The binder covered a largely helical stretch of a winged helix-turn-helix transcriptional regulator from the Terrabacteria group, a surface of leucines, valines and aromatic rings bordered by charged side chains.

Target sequence: MSNFSQRGPIRPPAAGQRGPARLASKHSSADESPGLLLWQVTNRWQAAQRAALKPFDLTHVQFVLLATLTWLGDGLITQKQLAQHSATDPMMTSQVLRTLEERGLICRGRHPTDARARTLSVTSSGAALANRAIVAVEGCDADFFKPLGHSSTQFTTQLRALRQHARRDERLPRHAAAAARSTAEGCDP

Starting 65-residue, three-helix minibinder: MSFFFSSESPILYFLLASYLKRQIKEKGLSREEIRRAIREMERFLERLGFDVEEFREELRIILSD

Structure prediction before any mutation:
Amino acid sequence: MSNFSQRGPIRPPAAGQRGPARLASKHSSADESPGLLLWQVTNRWQAAQRAALKPFDLTHVQFVLLATLTWLGDGLITQKQLAQHSATDPMMTSQVLRTLEERGLICRGRHPTDARARTLSVTSSGAALANRAIVAVEGCDADFFKPLGHSSTQFTTQLRALRQHARRDERLPRHAAAAARSTAEGCDP
Amino acid sequence: MSFFFSSESPILYFLLASYLKRQIKEKGLSREEIRRAIREMERFLERLGFDVEEFREELRIILSD
Repeated sequence: MSNFSQRGPIRPPAAGQRGPARLASKHSSADESPGLLLWQVTNRWQAAQRAALKPFDLTHVQFVLLATLTWLGDGLITQKQLAQHSATDPMMTSQVLRTLEERGLICRGRHPTDARARTLSVTSSGAALANRAIVAVEGCDADFFKPLGHSSTQFTTQLRALRQHARRDERLPRHAAAAARSTAEGCDP
Repeated sequence: MSFFFSSESPILYFLLASYLKRQIKEKGLSREEIRRAIREMERFLERLGFDVEEFREELRIILSD
């Protein structure tokens, strides 16, 4: 009636072999494990994205920030707003902004109504670079998933389902999270 | 895009929400103009591969203070 709880023990290779033992595996290849395939595909996808940005000499985070500033235009993003955010993530923000400024892709300016405020804006070179880079990134993404053909919609739906499942415990409200933690610590129901 | 394992999301959401909050204050945007701006921000985030549901949550927090 009951089957093996572990689906069989790990067995050593044949006795008397001098060389290293071969690992016993339930899978004949990585192609039988969704987790291993996801890991391999993610690595390839990230490499493709880096390669797509290489002609523009942009890291992914540099591209994302430059694109956002380009989209905002002269949105009067101030140094104070960035300093407030940088207190929670100072290394990434400071390094990215310095690099973009040194390359002439962004510049700092004066706030038009507050002489103590410094603003960030994208230069014309920065906007042009962002617009070329986003086309390359989108093309790379489209090409990467092109082999799925008509199955692309189902794949996306399955990925959304996995993402939603992974995120549920991370999104508990604060008072609900306190109640859940209290229940977990003294669980009686 | 590497938005799932990067700190890029918090800074982007903060920049977009802070921009909108300022526009509402300085220009007195109508409800329809606010909704249009949010839809445009969501389209932009989706184009970059960011999770729009995370943005909506952060936007709610920033606009409520």

All structures and verdicts on binding here were computed, and none was measured. Each variant was built on and compared with the incumbent, the best design so far. Mutated residues belong to the binder, and the partners they touch belong to the target.

The first variant combined Glu8Ala, Pro10Leu, Leu15His and Phe44Asp. Glu8 had hydrogen-bonded to His60 and the Val61 backbone, Pro10 had grazed His85, Leu15 had met Ile77, and Phe44 had rested against Ala67, Thr68 and Trp71. It scored below the incumbent and could not be placed reliably on the target. Putting polar groups at two hydrophobic contacts was a plausible cost.

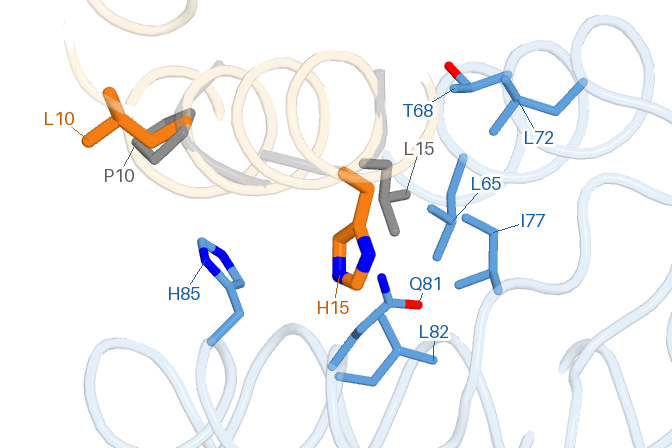
Leu15His and Pro10Leu overlaid on the incumbent's pose near target Ile77 and His85, with old side chains gray, new ones orange and target residues blue. Throughout, dashed lines are the polar contacts of just the one model drawn; the text goes by what most predictions agree on, which may be fewer bonds.

Next came Glu8Leu, Leu15Phe, Arg47Ile and Phe50Tyr. Arg47 had formed a salt bridge with Glu138 and leaned on Ile134, while Phe50 had touched Val64. Predicted affinity fell, and the pose was uncertain. Isoleucine cannot form a salt bridge, which may have contributed.

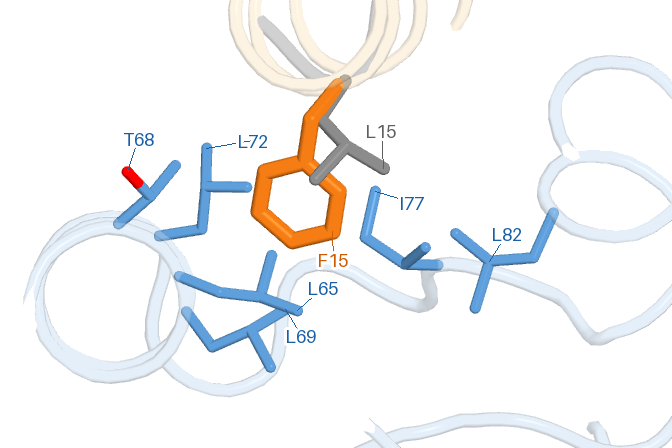
Leu15Phe overlaid on the incumbent's pose near target Leu72, Ile77 and Leu82.

Ile11Tyr, Leu16Tyr, Phe44Gly and Glu53Gln followed. Ile11 had contacted His85 and Thr93, Leu16 had met Trp71 and Leu72, and Glu53 had skimmed Arg167 and Arg171. The set was predicted to diminish binding and gave no dependable complex. Glycine removed a contacting ring and tends to weaken helices, while the tyrosines may have been too bulky.

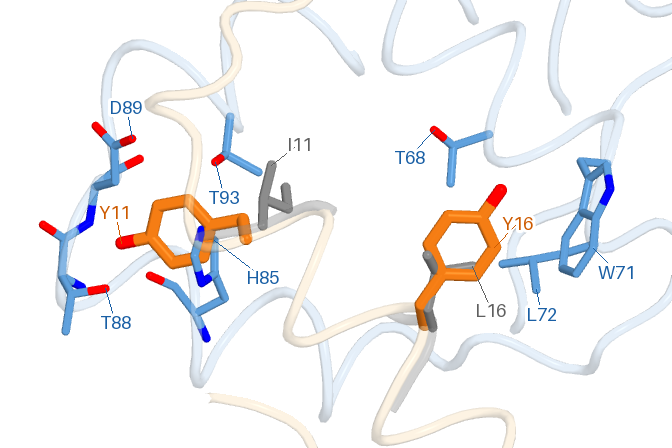
Ile11Tyr and Leu16Tyr overlaid on the incumbent's pose near target Trp71, Leu72 and His85.

Leu15Met and Phe44Met altered the contacts with Ile77 and Trp71, alongside Arg22Glu at a hydrogen bond to the Leu76 backbone. This variant scored below the incumbent, its placement unresolved. Methionine is hydrophobic too, so shape may have mattered, or else the charge reversal.

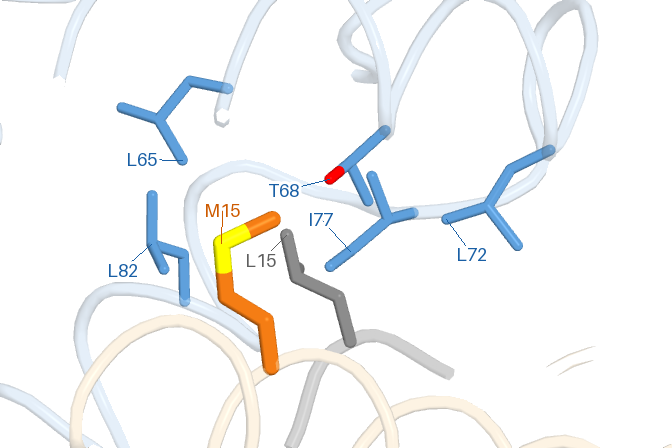
Leu15Met beside target Leu72, Ile77 and Leu82.

Phe4Glu, Ile11Met and Phe14Trp all lay in the first helix. Phe4 had no steady partner, Ile11 adjoined His85, and Phe14 lay against Gln81 and His85. Predicted affinity rose, making this the incumbent. Glu4 formed a salt bridge with Arg50, Trp14 kept the old ring's partners, and Met11 made only light contacts. The binder's Arg22 also gained a hydrogen bond to Gln81. The new charge pair or the broader ring could have helped.

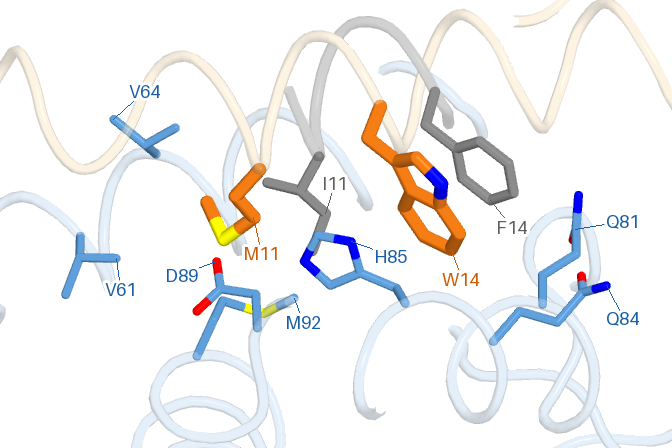
Ile11Met and Phe14Trp near target Gln81, His85 and Asp89.

Glu4Gln, Glu8Asp, Pro10Ala and Arg47Lys then changed the partners of Arg50, His60 and Glu138, plus a proline without steady contacts. Predicted affinity fell sharply, and no trustworthy pose emerged. Even conservative swaps alter charge or reach, so several polar links may have weakened together.

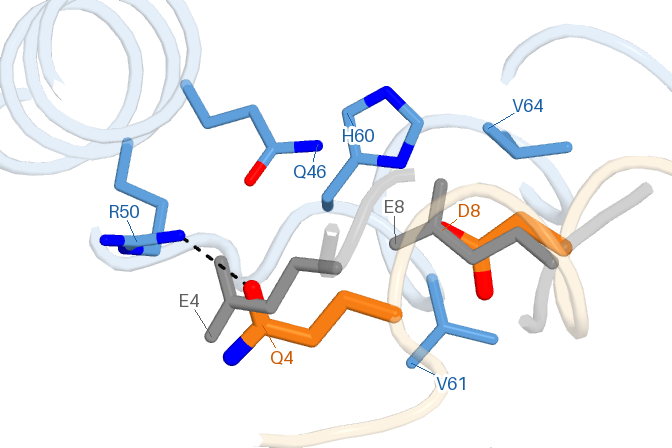
Glu8Asp and Glu4Gln near target Arg50, His60 and Val61.

Glu4Leu and Arg47Asn replaced the same salt-bridging residues, joined by Pro10Asp and by Glu57Tyr, where glutamate had brushed Arg174. The result scored far below the incumbent and lacked a credible pose. Losing both charge pairs was a possible cause.

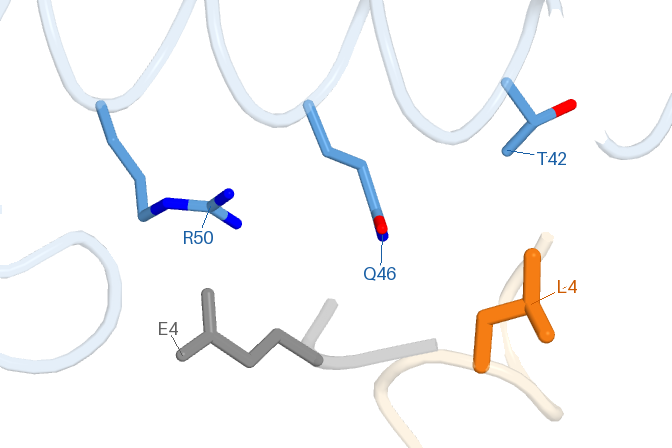
Glu4Leu overlaid on the incumbent's pose near target Gln46 and Arg50.

In another variant, Arg47His accompanied Glu26Lys and Phe55Ala. Arg47 had paired with Glu138, Glu26 had just reached His111, and Phe55 had no steady target contact. These were predicted to diminish binding greatly, leaving the placement in doubt. Histidine is shorter than arginine and mostly neutral, though removing Phe55 might also have loosened the binder's fold.

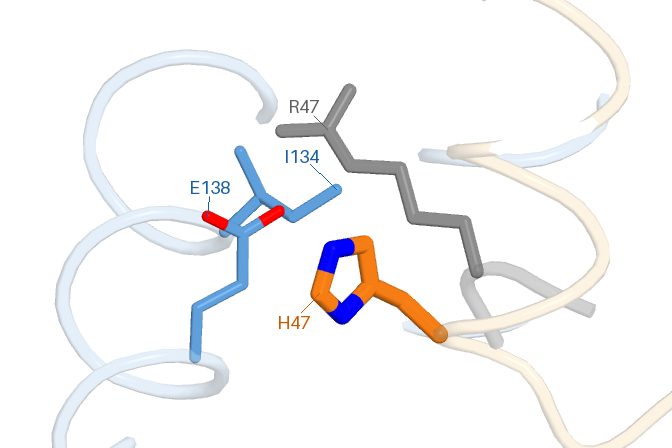
Arg47His beside target Ile134 and Glu138.

Leu16Glu and Tyr19Phe changed two neighbors of Leu72, while Glu57Arg reversed the charge near Arg174. Predicted affinity dropped steeply, with no reliable pose. A carboxylate probably suited the hydrophobic Trp71 and Leu72 patch poorly.

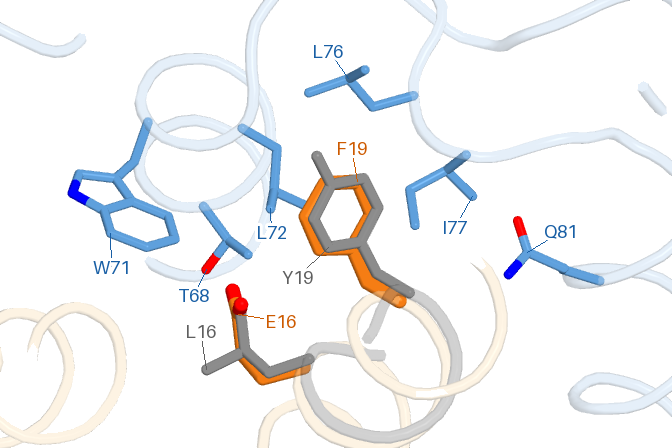
Tyr19Phe and Leu16Glu overlaid on the incumbent's pose near target Trp71, Leu72 and Leu76.

Phe5Met and Glu8Ile came with Glu54Asp and Arg60Glu. Phe5 had touched Trp45, Gln46, Gln49 and His60, and Glu8 still hydrogen-bonded to His60 and Val61. The other two had no steady partners. This variant scored above the incumbent and replaced it. The pose shifted: Met5 met His60, Ile8 lay against Val61 and Val64, and Asp54 formed a salt bridge with Arg167, while the binder's Glu60 stayed free. Glu8's hydrogen bonds were thus dispensable here. Isoleucine may have suited the valines, although leucine had appeared in a losing set.

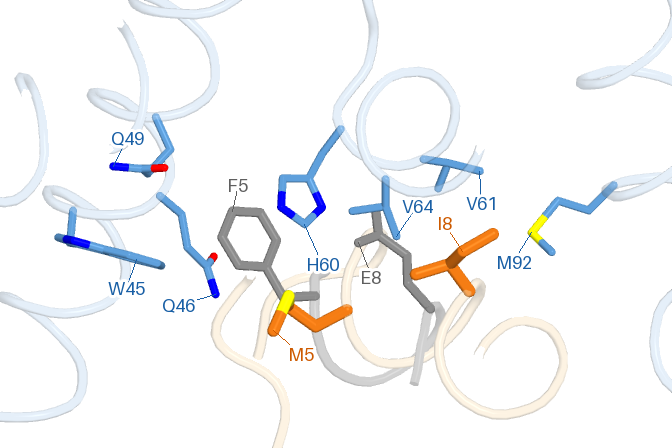
Glu8Ile and Phe5Met near target His60, Val61 and Val64.

Ser7Ala, Met11Val and Tyr19Lys were tried next. Ser7 had grazed Met92, Met11 now contacted Leu65, Leu82 and Thr93, and Tyr19 lay against Leu72. The trio was predicted to boost binding and was carried forward. Ala7 made only glancing contacts, Val11 settled against Leu82 and Ser86, and Lys19 kept the Leu72 contact while hydrogen-bonding to its backbone. Lysine's hydrocarbon stem and polar tip may have served both roles.

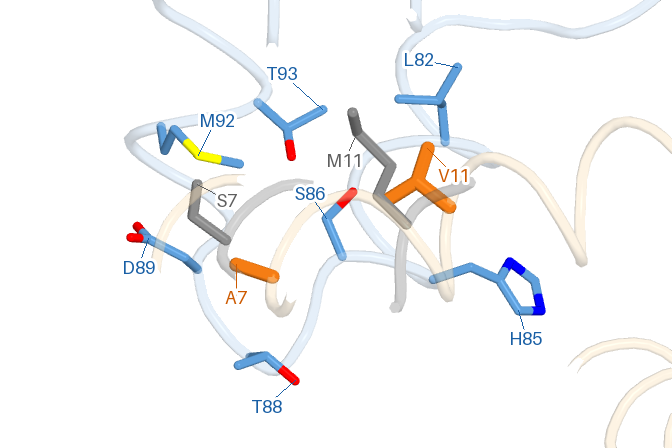
Met11Val and Ser7Ala near target Leu82, Ser86 and Met92.

Glu4Gln, Val11Ile, Leu15Arg and Lys19Phe revisited this helix. Glu4 now only skimmed Val61 and Met92, Val11 and Lys19 held their new contacts, and Leu15 nestled among Thr68, Leu69, Leu72, Ile77 and Leu82. The variant scored far below the incumbent and could not be positioned with confidence. Arginine in that hydrophobic pocket was a likely liability, as was losing the lysine's hydrogen bond.

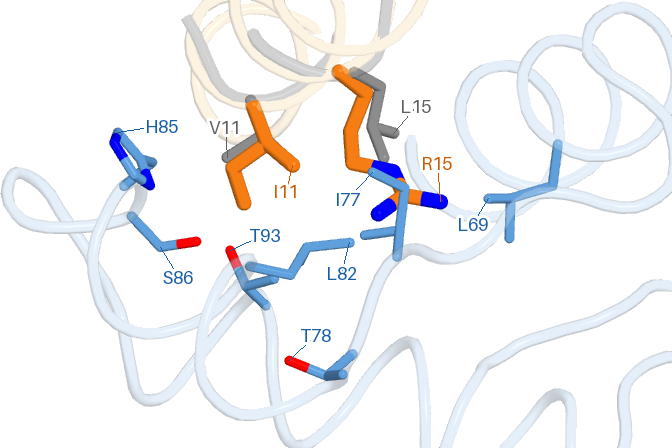
Leu15Arg and Val11Ile overlaid on the incumbent's pose near target Leu69, Ile77 and Leu82.

Phe3Ala, Ser6Lys, Pro10Lys and Leu12Ala formed the next set. Phe3 had brushed Asp89, Ser6 and Pro10 had no steady partners, and Leu12 had touched Val64, Leu65 and Thr68. Predicted affinity rose, and the variant became the incumbent. Ala3 and Lys6 made no steady contacts, Lys10 reached Thr88, and Ala12 kept only Thr68, while the binder's Ile8 gained Val64 and Leu65. Trimming position 12 may have made room for Ile8, and replacing proline may have steadied the helix.

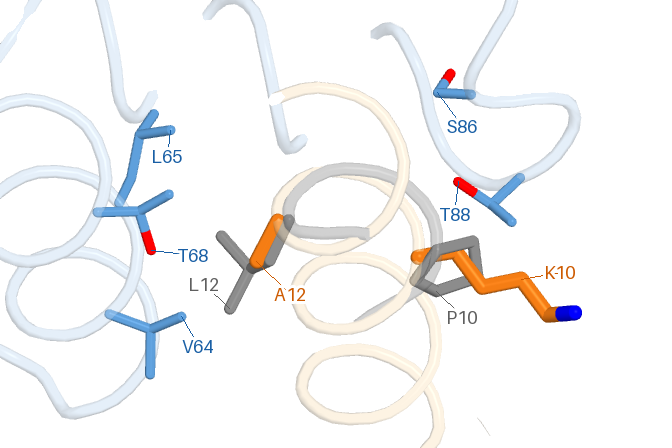
Leu12Ala and Pro10Lys near target Val64, Thr68 and Thr88.

Leu15Phe, Leu16Ala and Arg22His changed the pocket leucine, its neighbor against Thr68, Trp71 and Leu72, and an arginine now paired with Asp74. They were predicted to diminish binding severely. Phe15 touched Leu72, Gly73 and Ile77 but lost Thr68 and Leu82, Ala16 merely grazed Leu72, and His22 had no steady partner. Poorer hydrophobic packing and the missing salt bridge probably shared the blame.

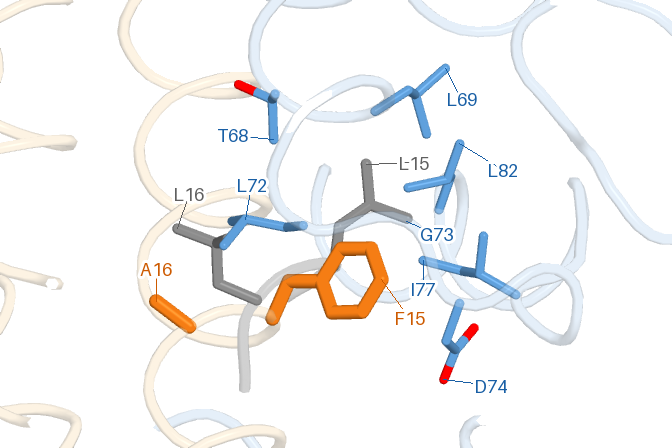
Leu15Phe and Leu16Ala near target Thr68, Leu72 and Ile77.

Ala12Asn, Phe44Val and Phe50Val altered the contact with Thr68 and the rings against Trp71 and Val64. Predicted affinity fell a long way, and the pose was unreliable. The valines were probably too small to cover what the rings had.

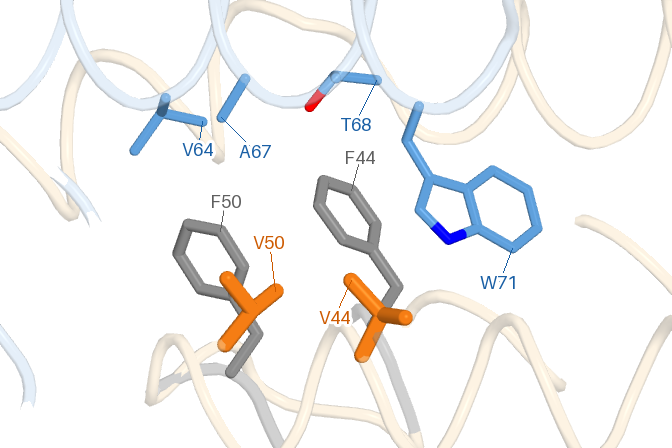
Phe44Val and Phe50Val overlaid on the incumbent's pose near target Val64, Ala67 and Trp71.

The best design was therefore the one completed by Phe3Ala, Ser6Lys, Pro10Lys and Leu12Ala. It scored far above the starting binder, with a confidently predicted interface.

Final sequence: MSAEMKAISKVAYWLLASKLKRQIKEKGLSREEIRRAIREMERFLERLGFDVEDFREELEIILSD

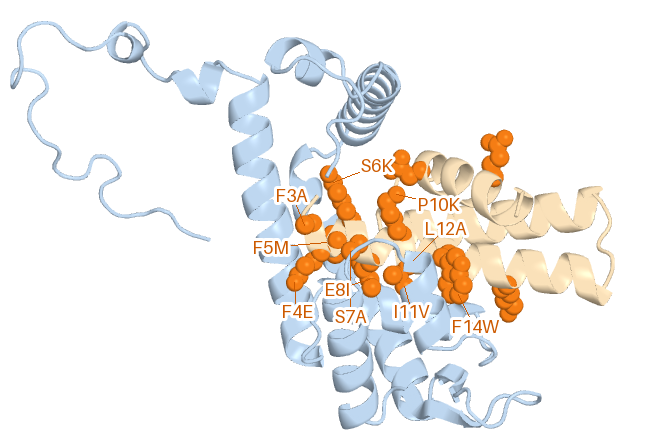
The final complex, with the target pale blue, the binder pale orange and side chains differing from the start as orange spheres.

Because mutations always came in groups, no single one was isolated. Overall, the predictions favored a hydrophobic center: binder Leu15 among target Leu72, Ile77 and Leu82, binder Leu16 and Phe44 against Trp71, and binder Ile8 and Phe50 at Val64. They also favored compact side chains at binder positions 11 and 12, and a broad ring at 14 against target Gln81 and His85. Around this center, the preferred design used Lys19 to reach the target's Leu72 backbone, and Arg22, Arg47 and Asp51 to pair with target Asp74, Glu138 and Arg167. The predictions argued against burying charge in the center, shrinking Leu16 or Phe44, or replacing Leu15 or either arginine, since every variant that did so scored below its incumbent.